What a nanobody meets on a DsrE family protein

The surface covered here is a patch where two helices and their neighbouring loops come together. One helix brings basic side chains and the other a small greasy area, with an acidic residue on a loop nearby. The target is a DsrE family protein from the Terrabacteria group, and the sequence shown may be one domain of it. The binder is a nanobody that reaches the patch mostly with its long third loop, CDR3, helped by CDR1.

Target sequence: MNKNELNVLWTNGDPITSEHFLLLYTINAQKRGWFDQVNIIVWGSPAKLIIENKRIQELVKEAMAIGVNVSGCLHCAQELGVDKELEAMGIKLEYKGIPLTELIKGDHKLITI

Starting nanobody: QVQLVESGGSLVQPGGSLRLSCAASGRRVSRLTLGWFRQAPGKEREFVAAILWSDGETNYADSAKGRFTLSRDNTKNTVYLQMNSLKPDDTAVYYCAAVFAKVLVTEERYYYYWGQGTQVTVSS

The two are predicted to dock like this:
């Protein structure tokens, strides 16, 4: 089923790019059926952006509500001090080194924003 | 790429029954969450019921529970809303809506595709 799945590695902490590209595109891609499943992997400064920016947080909740899978890097979230807040939102945190490597090496659609 | 066409709205007496239909056409309609909403004159549009096409799981608003039943016909790509024990408060334009989601969403802002609506009037 990875044939029609989109994986987005979210590393850009800029709120303009995060709202007007990443979240706009992923929400619409799911809603309009452009992909069967959209997955977002939060890694780096966006972990703090989600917690600190109400507009970004609202859009992440909208994405999750329509079935976009949102997960993040546990180590990064712990270093940034936001792991508990992200888990409270329902964002699954785990060590992501091996899963990301498998996405890169495998037959998967992966973009980085 | 998805079109929704409602039908079956009419005038009925209180206590009566009515079946609404929503025919879906387009790509991958079996992956839709399909919902019914209604809007009475001067009121906000409100959620009535939703069905996840893939497994038939349903969710009903409190006002619909026990009186309304969703069903689907996969060969016709059609969802039915059977409305029993109709009351004047059920008078509204009923809208079929849909979204590619894996969950039963109940808020209209999550729905992307919309039909044109069908009028249901419950009056003596």
């Amino acid at each position: 089923m990875n044939k029609n799945e989109l994986n987005v590695l979210w590393t850009n902490g800029d709120p303009i790019t995060s709202e007007h590209f990443l979240l706009l595109y992923t929400i619409n891609a799911q809603k309009r059926g452009w992909f069967d499943q959209v997955n977002i992997i939060v890694w780096g400064s966006p972990a703090k952006l989600i917690i600190e920016n109400k507009r970004i947080q609202e859009l992440v909740k909208e994405a999750m509500a329509i079935g976009v899978n949102v997960s993040g890097c546990l180590h990064c979230a712990q270093e940034l001090g936001v792991d508990k807040e992200l888990e409270a939102m329902g964002i699954k945190l785990e060590y992501k080194g091996i899963p990301l490597t498998e996405l890169i090496k495998g037959d998967h659609k992966l973009i980085t924003i | 790429q998805v079109q929704l066409v409602e039908s079956g709205g009419s005038l009925v007496q209180p206590g009566g029954s009515l079946r609404l239909s929503c025919a879906a056409s387009g790509r991958r309609v079996s992956r839709l969450t399909l919902g019914w909403f209604r809007q009475a004159p001067g009121k906000e549009r409100e959620f009535v019921a939703a069905i996840l096409w893939s497994d038939g799981e349903t969710n009903y608003a409190d006002s619909a529970k026990g009186r309304f039943t969703l069903s689907r016909d996969n060969t016709k790509n059609t969802v039915y809303l059977q409305m029993n024990s109709l009351k004047p408060d059920d008078t509204a334009v009923y809208y079929c809506a849909a979204v590619f989601a894996k969950v039963l969403v109940t808020e209209e802002r999550y729905y992307y595709y919309w039909g044109q609506g069908t009028q249901v009037t419950v009056s003596s």

Numbering simply counts along each chain, not by an antibody scheme. On the target, Q30, K31 and R32 sit in the first helix, G33 and D36 in loops, Q37 in a strand, E62, A65 and I66 in the second helix, and G67 just after it. In the starting model, the binder's R28 and R31 form salt bridges with D36. F100 packs on K31, R32 and G33, while its backbone hydrogen-bonds to Q30 and K31. Y110 covers E62, A65 and I66, and Y112 packs on and hydrogen-bonds to R32.

Structures and binding verdicts alike are computed from predicted models; nothing here is measured. Each mutant is compared with the running best, and replaces it only if predicted affinity rises.

Mutant 1 carries one CDR3 swap, A101F. Predicted affinity falls. In the starting design, A101 is a small side chain resting on the target's I66. With phenylalanine, the model no longer settles on a confident placement, so no new contacts can be read. The likely problem is size: a large ring has to fit where a methyl group sat.

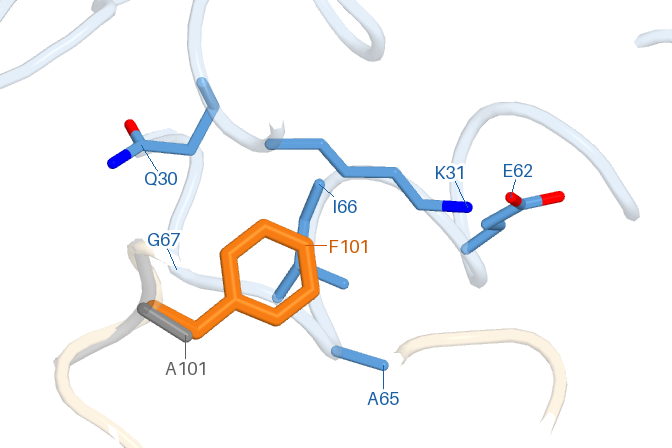
A101F, with the mutant laid onto the earlier design's pose: old side chain gray, new one orange, and target residues, including Q30, K31, E62 and I66, blue. In every panel, a dashed line is a polar contact in that particular model; a bond that most other predictions lack is treated as absent in the text.

Mutant 2 carries Y110I, also in CDR3. This swap is predicted to be harmful. Y110 lies across the target's E62, A65 and I66, and the isoleucine version has no reliable pose. Isoleucine is greasy enough for A65 and I66, but it lacks the broad aromatic ring, which may be what this spot needs.

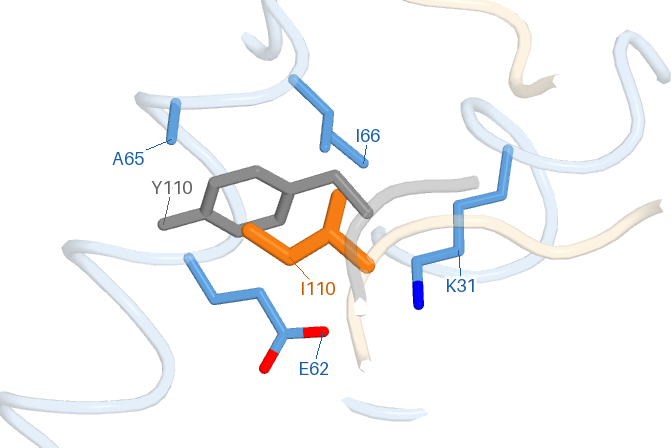
Y110I beside target residues K31, E62, A65 and I66.

Mutant 3 combines A101N, Y110F and Y112F. Predicted affinity falls, and the binding pose becomes uncertain. Both tyrosine swaps keep the ring and remove the hydroxyl, so Y112 probably loses its hydrogen bond to the target's R32. A101N meanwhile puts a polar group near I66. The three swaps arrive together, so none can be singled out.

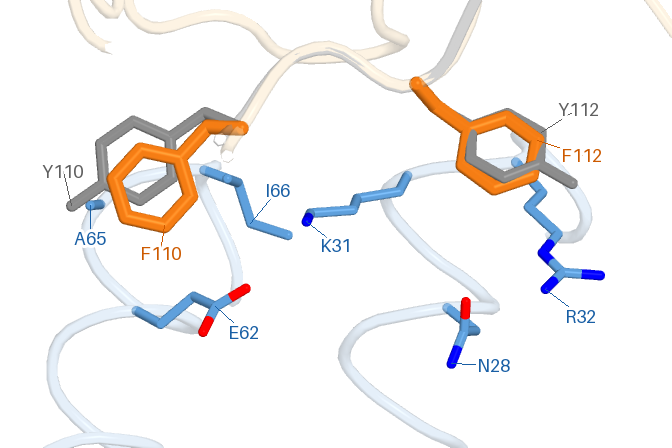
Y110F and Y112F, with the mutant laid onto the earlier design's pose, near target residues K31, R32, E62, A65 and I66.

Mutant 4 combines R28G in CDR1 with F100H and E108R in CDR3. The set is predicted to be harmful, and the model cannot place it with confidence. R28G removes a positive charge that pairs with the target's D36, and F100H trades a greasy ring for a more polar one over K31, R32 and G33. E108 has no steady contact to lose. The share of each swap stays unknown.

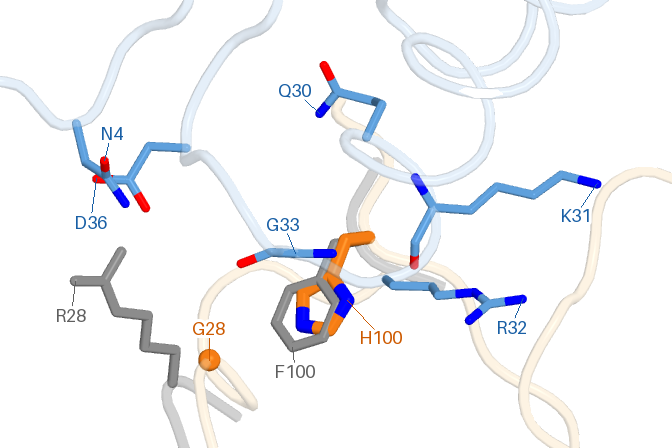
R28G and F100H near target residues Q30, K31, R32, G33 and D36.

Mutant 5 combines F100H, K102R and R109E. Predicted affinity falls, again without a dependable pose. K102 hydrogen-bonds to the target's Q37, and arginine keeps its positive charge. R109 touches K31 through its backbone, while its side chain now switches from positive to negative. F100H is common to this mutant and the previous one, which makes it a suspect but does not isolate it.

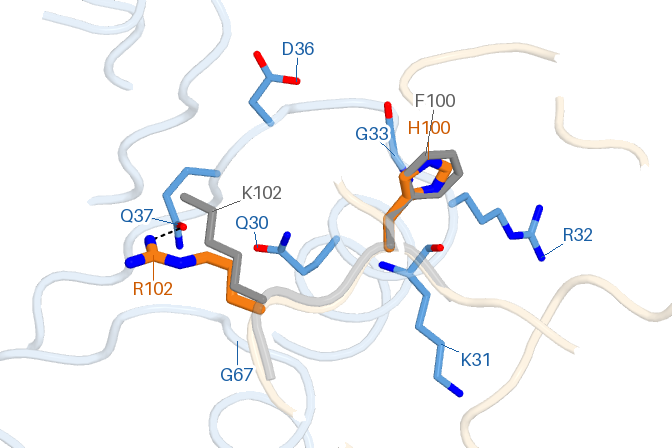
F100H and K102R near target residues Q30, K31, R32, G33 and Q37.

Mutant 6 tests F100W alone. Predicted affinity falls. F100 packs on the target's K31, R32 and G33, and the tryptophan version leaves the pose unclear. Tryptophan is also aromatic, so a ring by itself does not seem to be enough; its larger size may be the trouble.

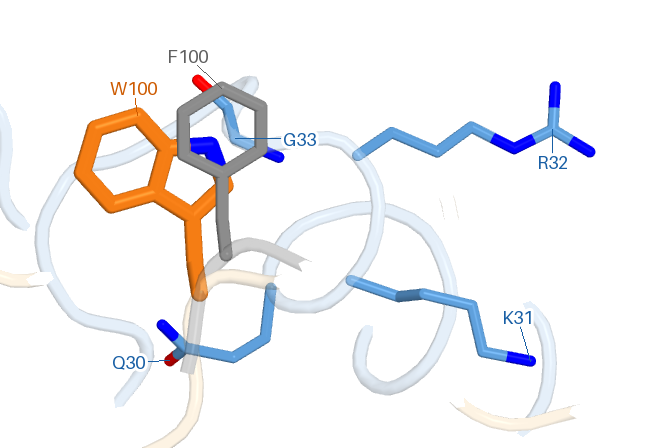
F100W over target residues Q30, K31, R32 and G33.

Mutant 7 combines V99L, E107I and E108A, all in CDR3. Predicted affinity rises, and all three swaps are carried forward in a new running best. V99 packs on the target's K31; L99 packs on I66 instead, perhaps because leucine is longer. Nearby, V103 now also packs on G67, Y112 reaches K31, and the backbone of Y110 hydrogen-bonds to K31. In exchange, F100 loses its backbone bond to Q30, R109 loses its backbone bond to K31, and A101 loosens from I66. Positions 107 and 108 make no steady contact before or after, but the gain cannot be assigned to V99L alone.

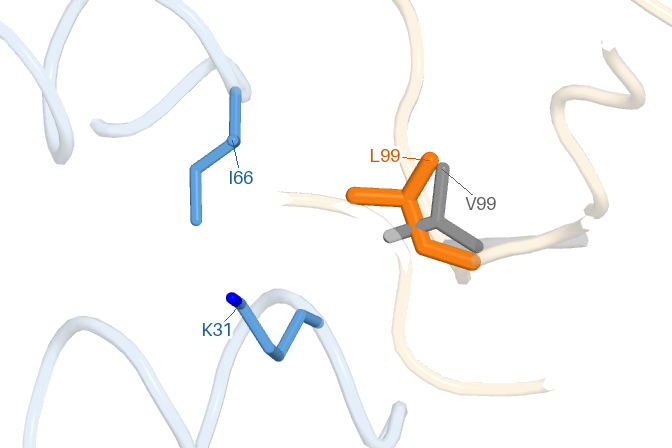
V99L beside target residues K31 and I66.

Mutant 8 combines R31E in CDR1 with L99N and V103W in CDR3. Predicted affinity falls, and the nanobody settles in a different pose. R31 pairs with the target's D36, whereas glutamate would set negative against negative, and that contact is gone. N99 now packs on A65 rather than I66, and W103 packs on M89 rather than I66 and G67. The swaps cannot be separated, but together they seem to undo the original fit.

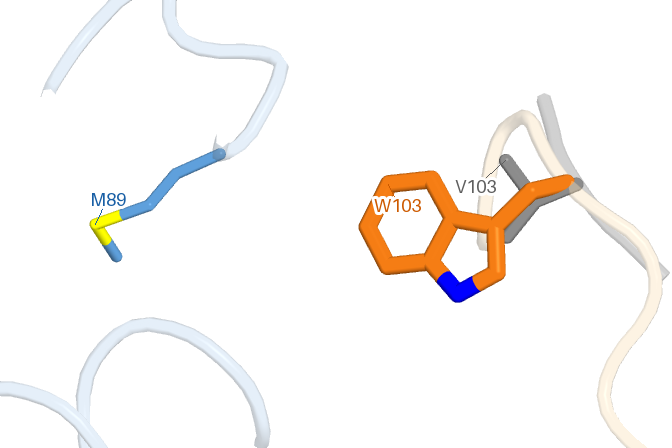
V103W beside target residue M89, with the old binder laid onto the new pose.

Mutant 9 combines R31T, A101L and V103I. Predicted affinity falls steeply, and no trustworthy pose remains. R31T removes the charge facing the target's D36, while A101L and V103I both add bulk near I66. Lost charge and crowding are both plausible causes, and this mutant cannot tell them apart.

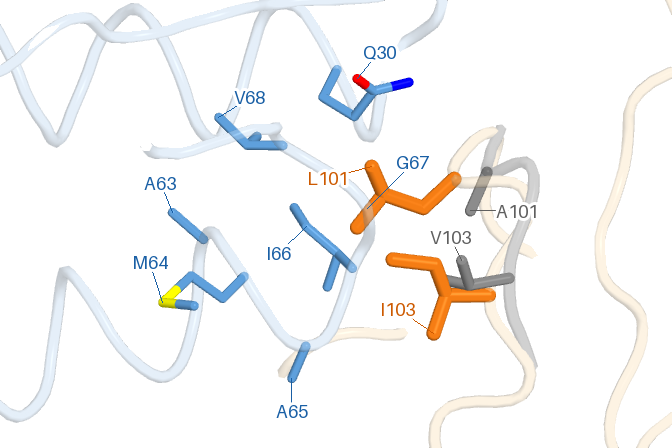
A101L and V103I, with the mutant laid onto the earlier design's pose, near target residues Q30, A65, I66 and G67.

Mutant 10 carries R109Y. The swap is predicted to be harmful. In the running best, R109 makes only slight contact with the target's K31, and the tyrosine version has no clear pose. So small a contact does not explain the fall.

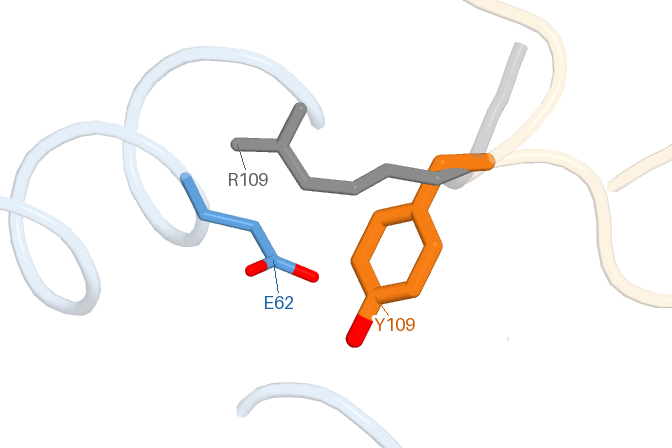
R109Y near target residue E62.

Mutant 11 carries F100S. Predicted affinity falls sharply. F100 packs on the target's K31, R32 and G33 and holds K31 through its backbone; with serine, the model loses its confident pose. Serine is small and polar, so the likeliest loss is the ring that covers these three residues.

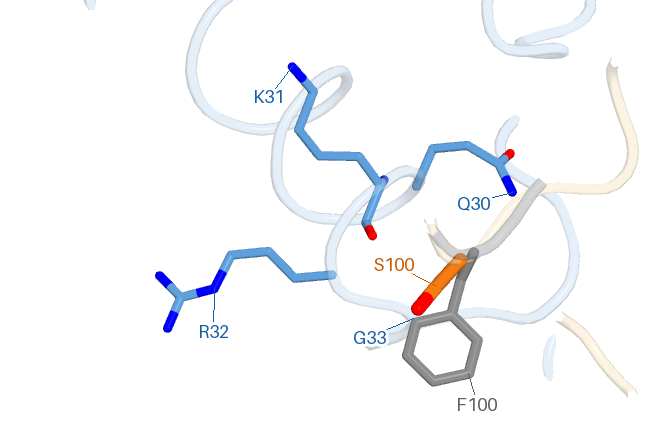
F100S, with the mutant laid onto the earlier design's pose, over target residues Q30, K31, R32 and G33.

Mutant 12 carries V105Y. This is predicted to be very harmful. V105 is a compact, greasy side chain packing on the target's I66, and the tyrosine version cannot be placed reliably. Tyrosine is much larger and carries a polar hydroxyl, so it may not fit the same space.

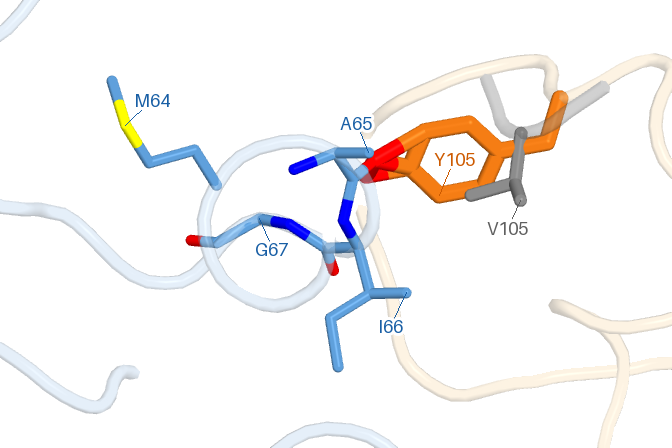
V105Y near target residues M64, A65, I66 and G67.

Mutant 13 carries Y110R. Predicted affinity drops a long way. Y110 spans the target's E62, A65 and I66, and its backbone bonds to K31; with arginine the pose is lost. Arginine could in principle pair with E62, but it gives up the ring that covers A65 and I66, which fits the earlier fall with isoleucine.

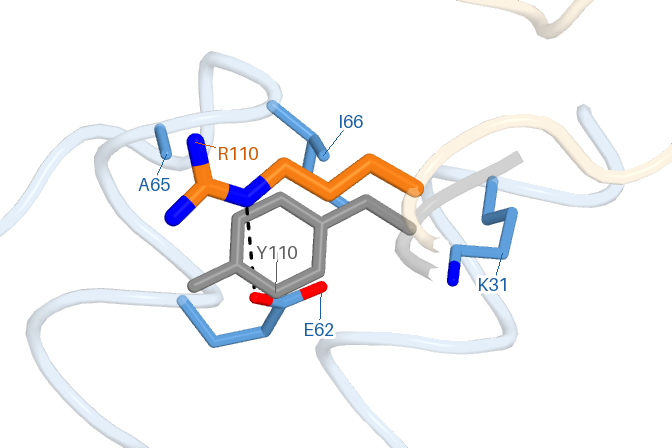
Y110R near target residues K31, E62, A65 and I66.

Mutant 14 carries S54R, in CDR2. Predicted affinity rises, and R54 joins the running best. Neither serine nor arginine makes a steady contact with the target here, so the contacts leave this gain unexplained.

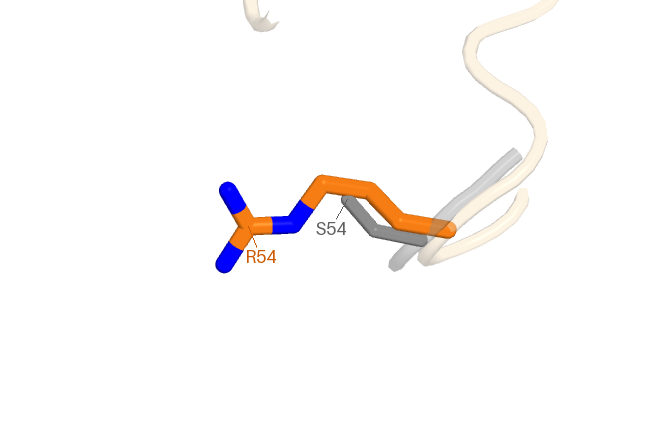
S54R, where no target residue is close enough to be drawn.

Mutant 15 carries A101S. The swap is predicted to be helpful and is kept. A101 only grazes the target's I66, while the S101 side chain hydrogen-bonds to the backbone of I66. F100 also regains its backbone bond to Q30. Serine stays small while adding a polar hydroxyl, which probably suits this tight spot.

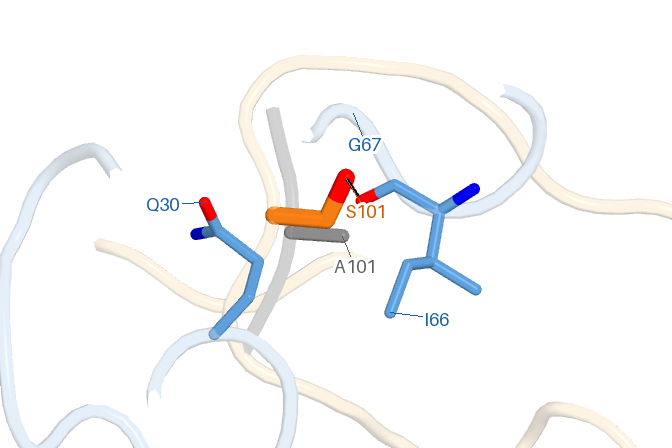
A101S near target residues Q30, I66 and G67.

Mutant 16 carries R28Y, in CDR1. Predicted affinity barely changes; the swap looks harmless, but the running best keeps R28. The salt bridge to the target's D36 disappears and Y28 makes no steady contact in its place. R31 also pairs with D36, which may be why the loss costs so little.

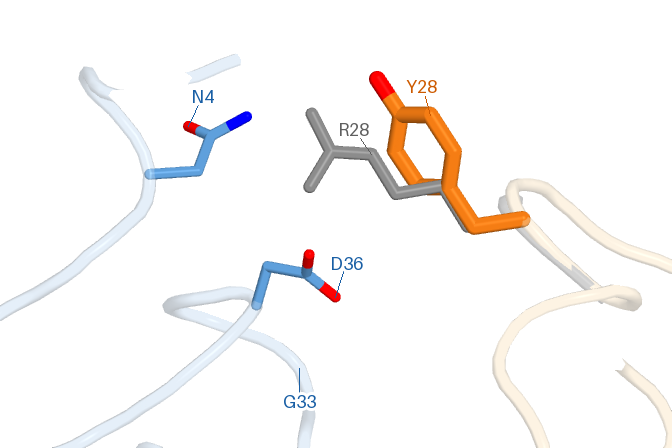
R28Y near target residues N4, G33 and D36.

Mutant 17 carries S101G. Predicted affinity falls heavily, and the confident pose goes with it. Glycine has no side chain, so the bond from S101 to the backbone of the target's I66 cannot form. Alanine also lacked that bond yet held a confident pose, so the missing bond is probably not the whole story.

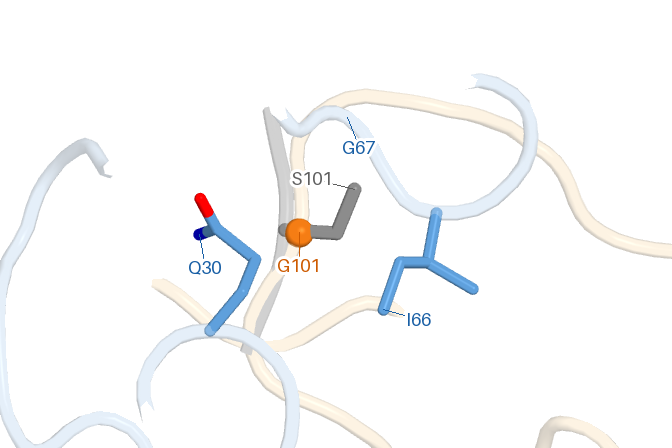
S101G near target residues Q30, I66 and G67.

The overall best is therefore the design from mutant 15, which carries V99L, E107I, E108A, S54R and A101S. Its predicted affinity is far above that of the starting nanobody, and its modelled interface is confident.

Final nanobody: QVQLVESGGSLVQPGGSLRLSCAASGRRVSRLTLGWFRQAPGKEREFVAAILWRDGETNYADSAKGRFTLSRDNTKNTVYLQMNSLKPDDTAVYYCAALFSKVLVTIARYYYYWGQGTQVTVSS

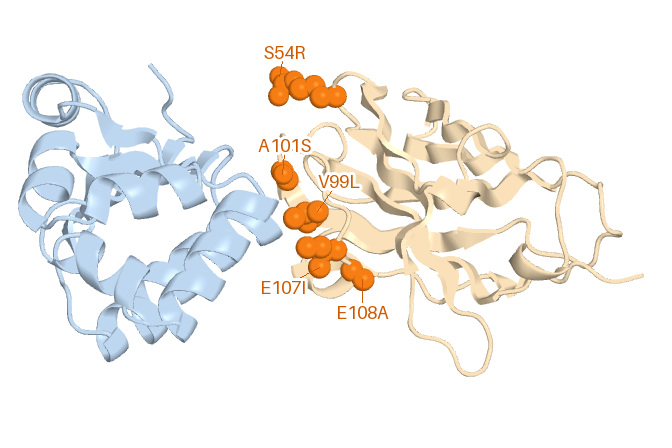
The whole final complex, with the target pale blue, the binder pale orange, and the side chains that differ from the start shown as orange spheres.

What does this target want from a binder? The predictions favor a CDR3 that fits closely over both helices. Position 100 wants phenylalanine over K31, R32 and G33: tryptophan and serine each do worse alone, and histidine appears only in losing combinations. Position 110 wants an aromatic ring over E62, A65 and I66, since isoleucine and arginine both fail there; whether tyrosine's hydroxyl matters is unsettled. Y112 packs on K31 and R32 and bonds to R32, though its own worth is never isolated.

Around I66, size matters. Position 101 favors a small side chain, with serine ahead of alanine, and phenylalanine and glycine are best avoided. Position 105 favors valine over tyrosine. Leucine at 99 and valine at 103 pack well in the final model, but their swaps were tested only in company.

D36 calls for positive charge. R31 is the sensible one to keep, though its losses always came with other swaps, while R28 looks replaceable by tyrosine. Finally, contacts are not everything: R54 is predicted to help without touching the target, a reminder to hold such explanations loosely.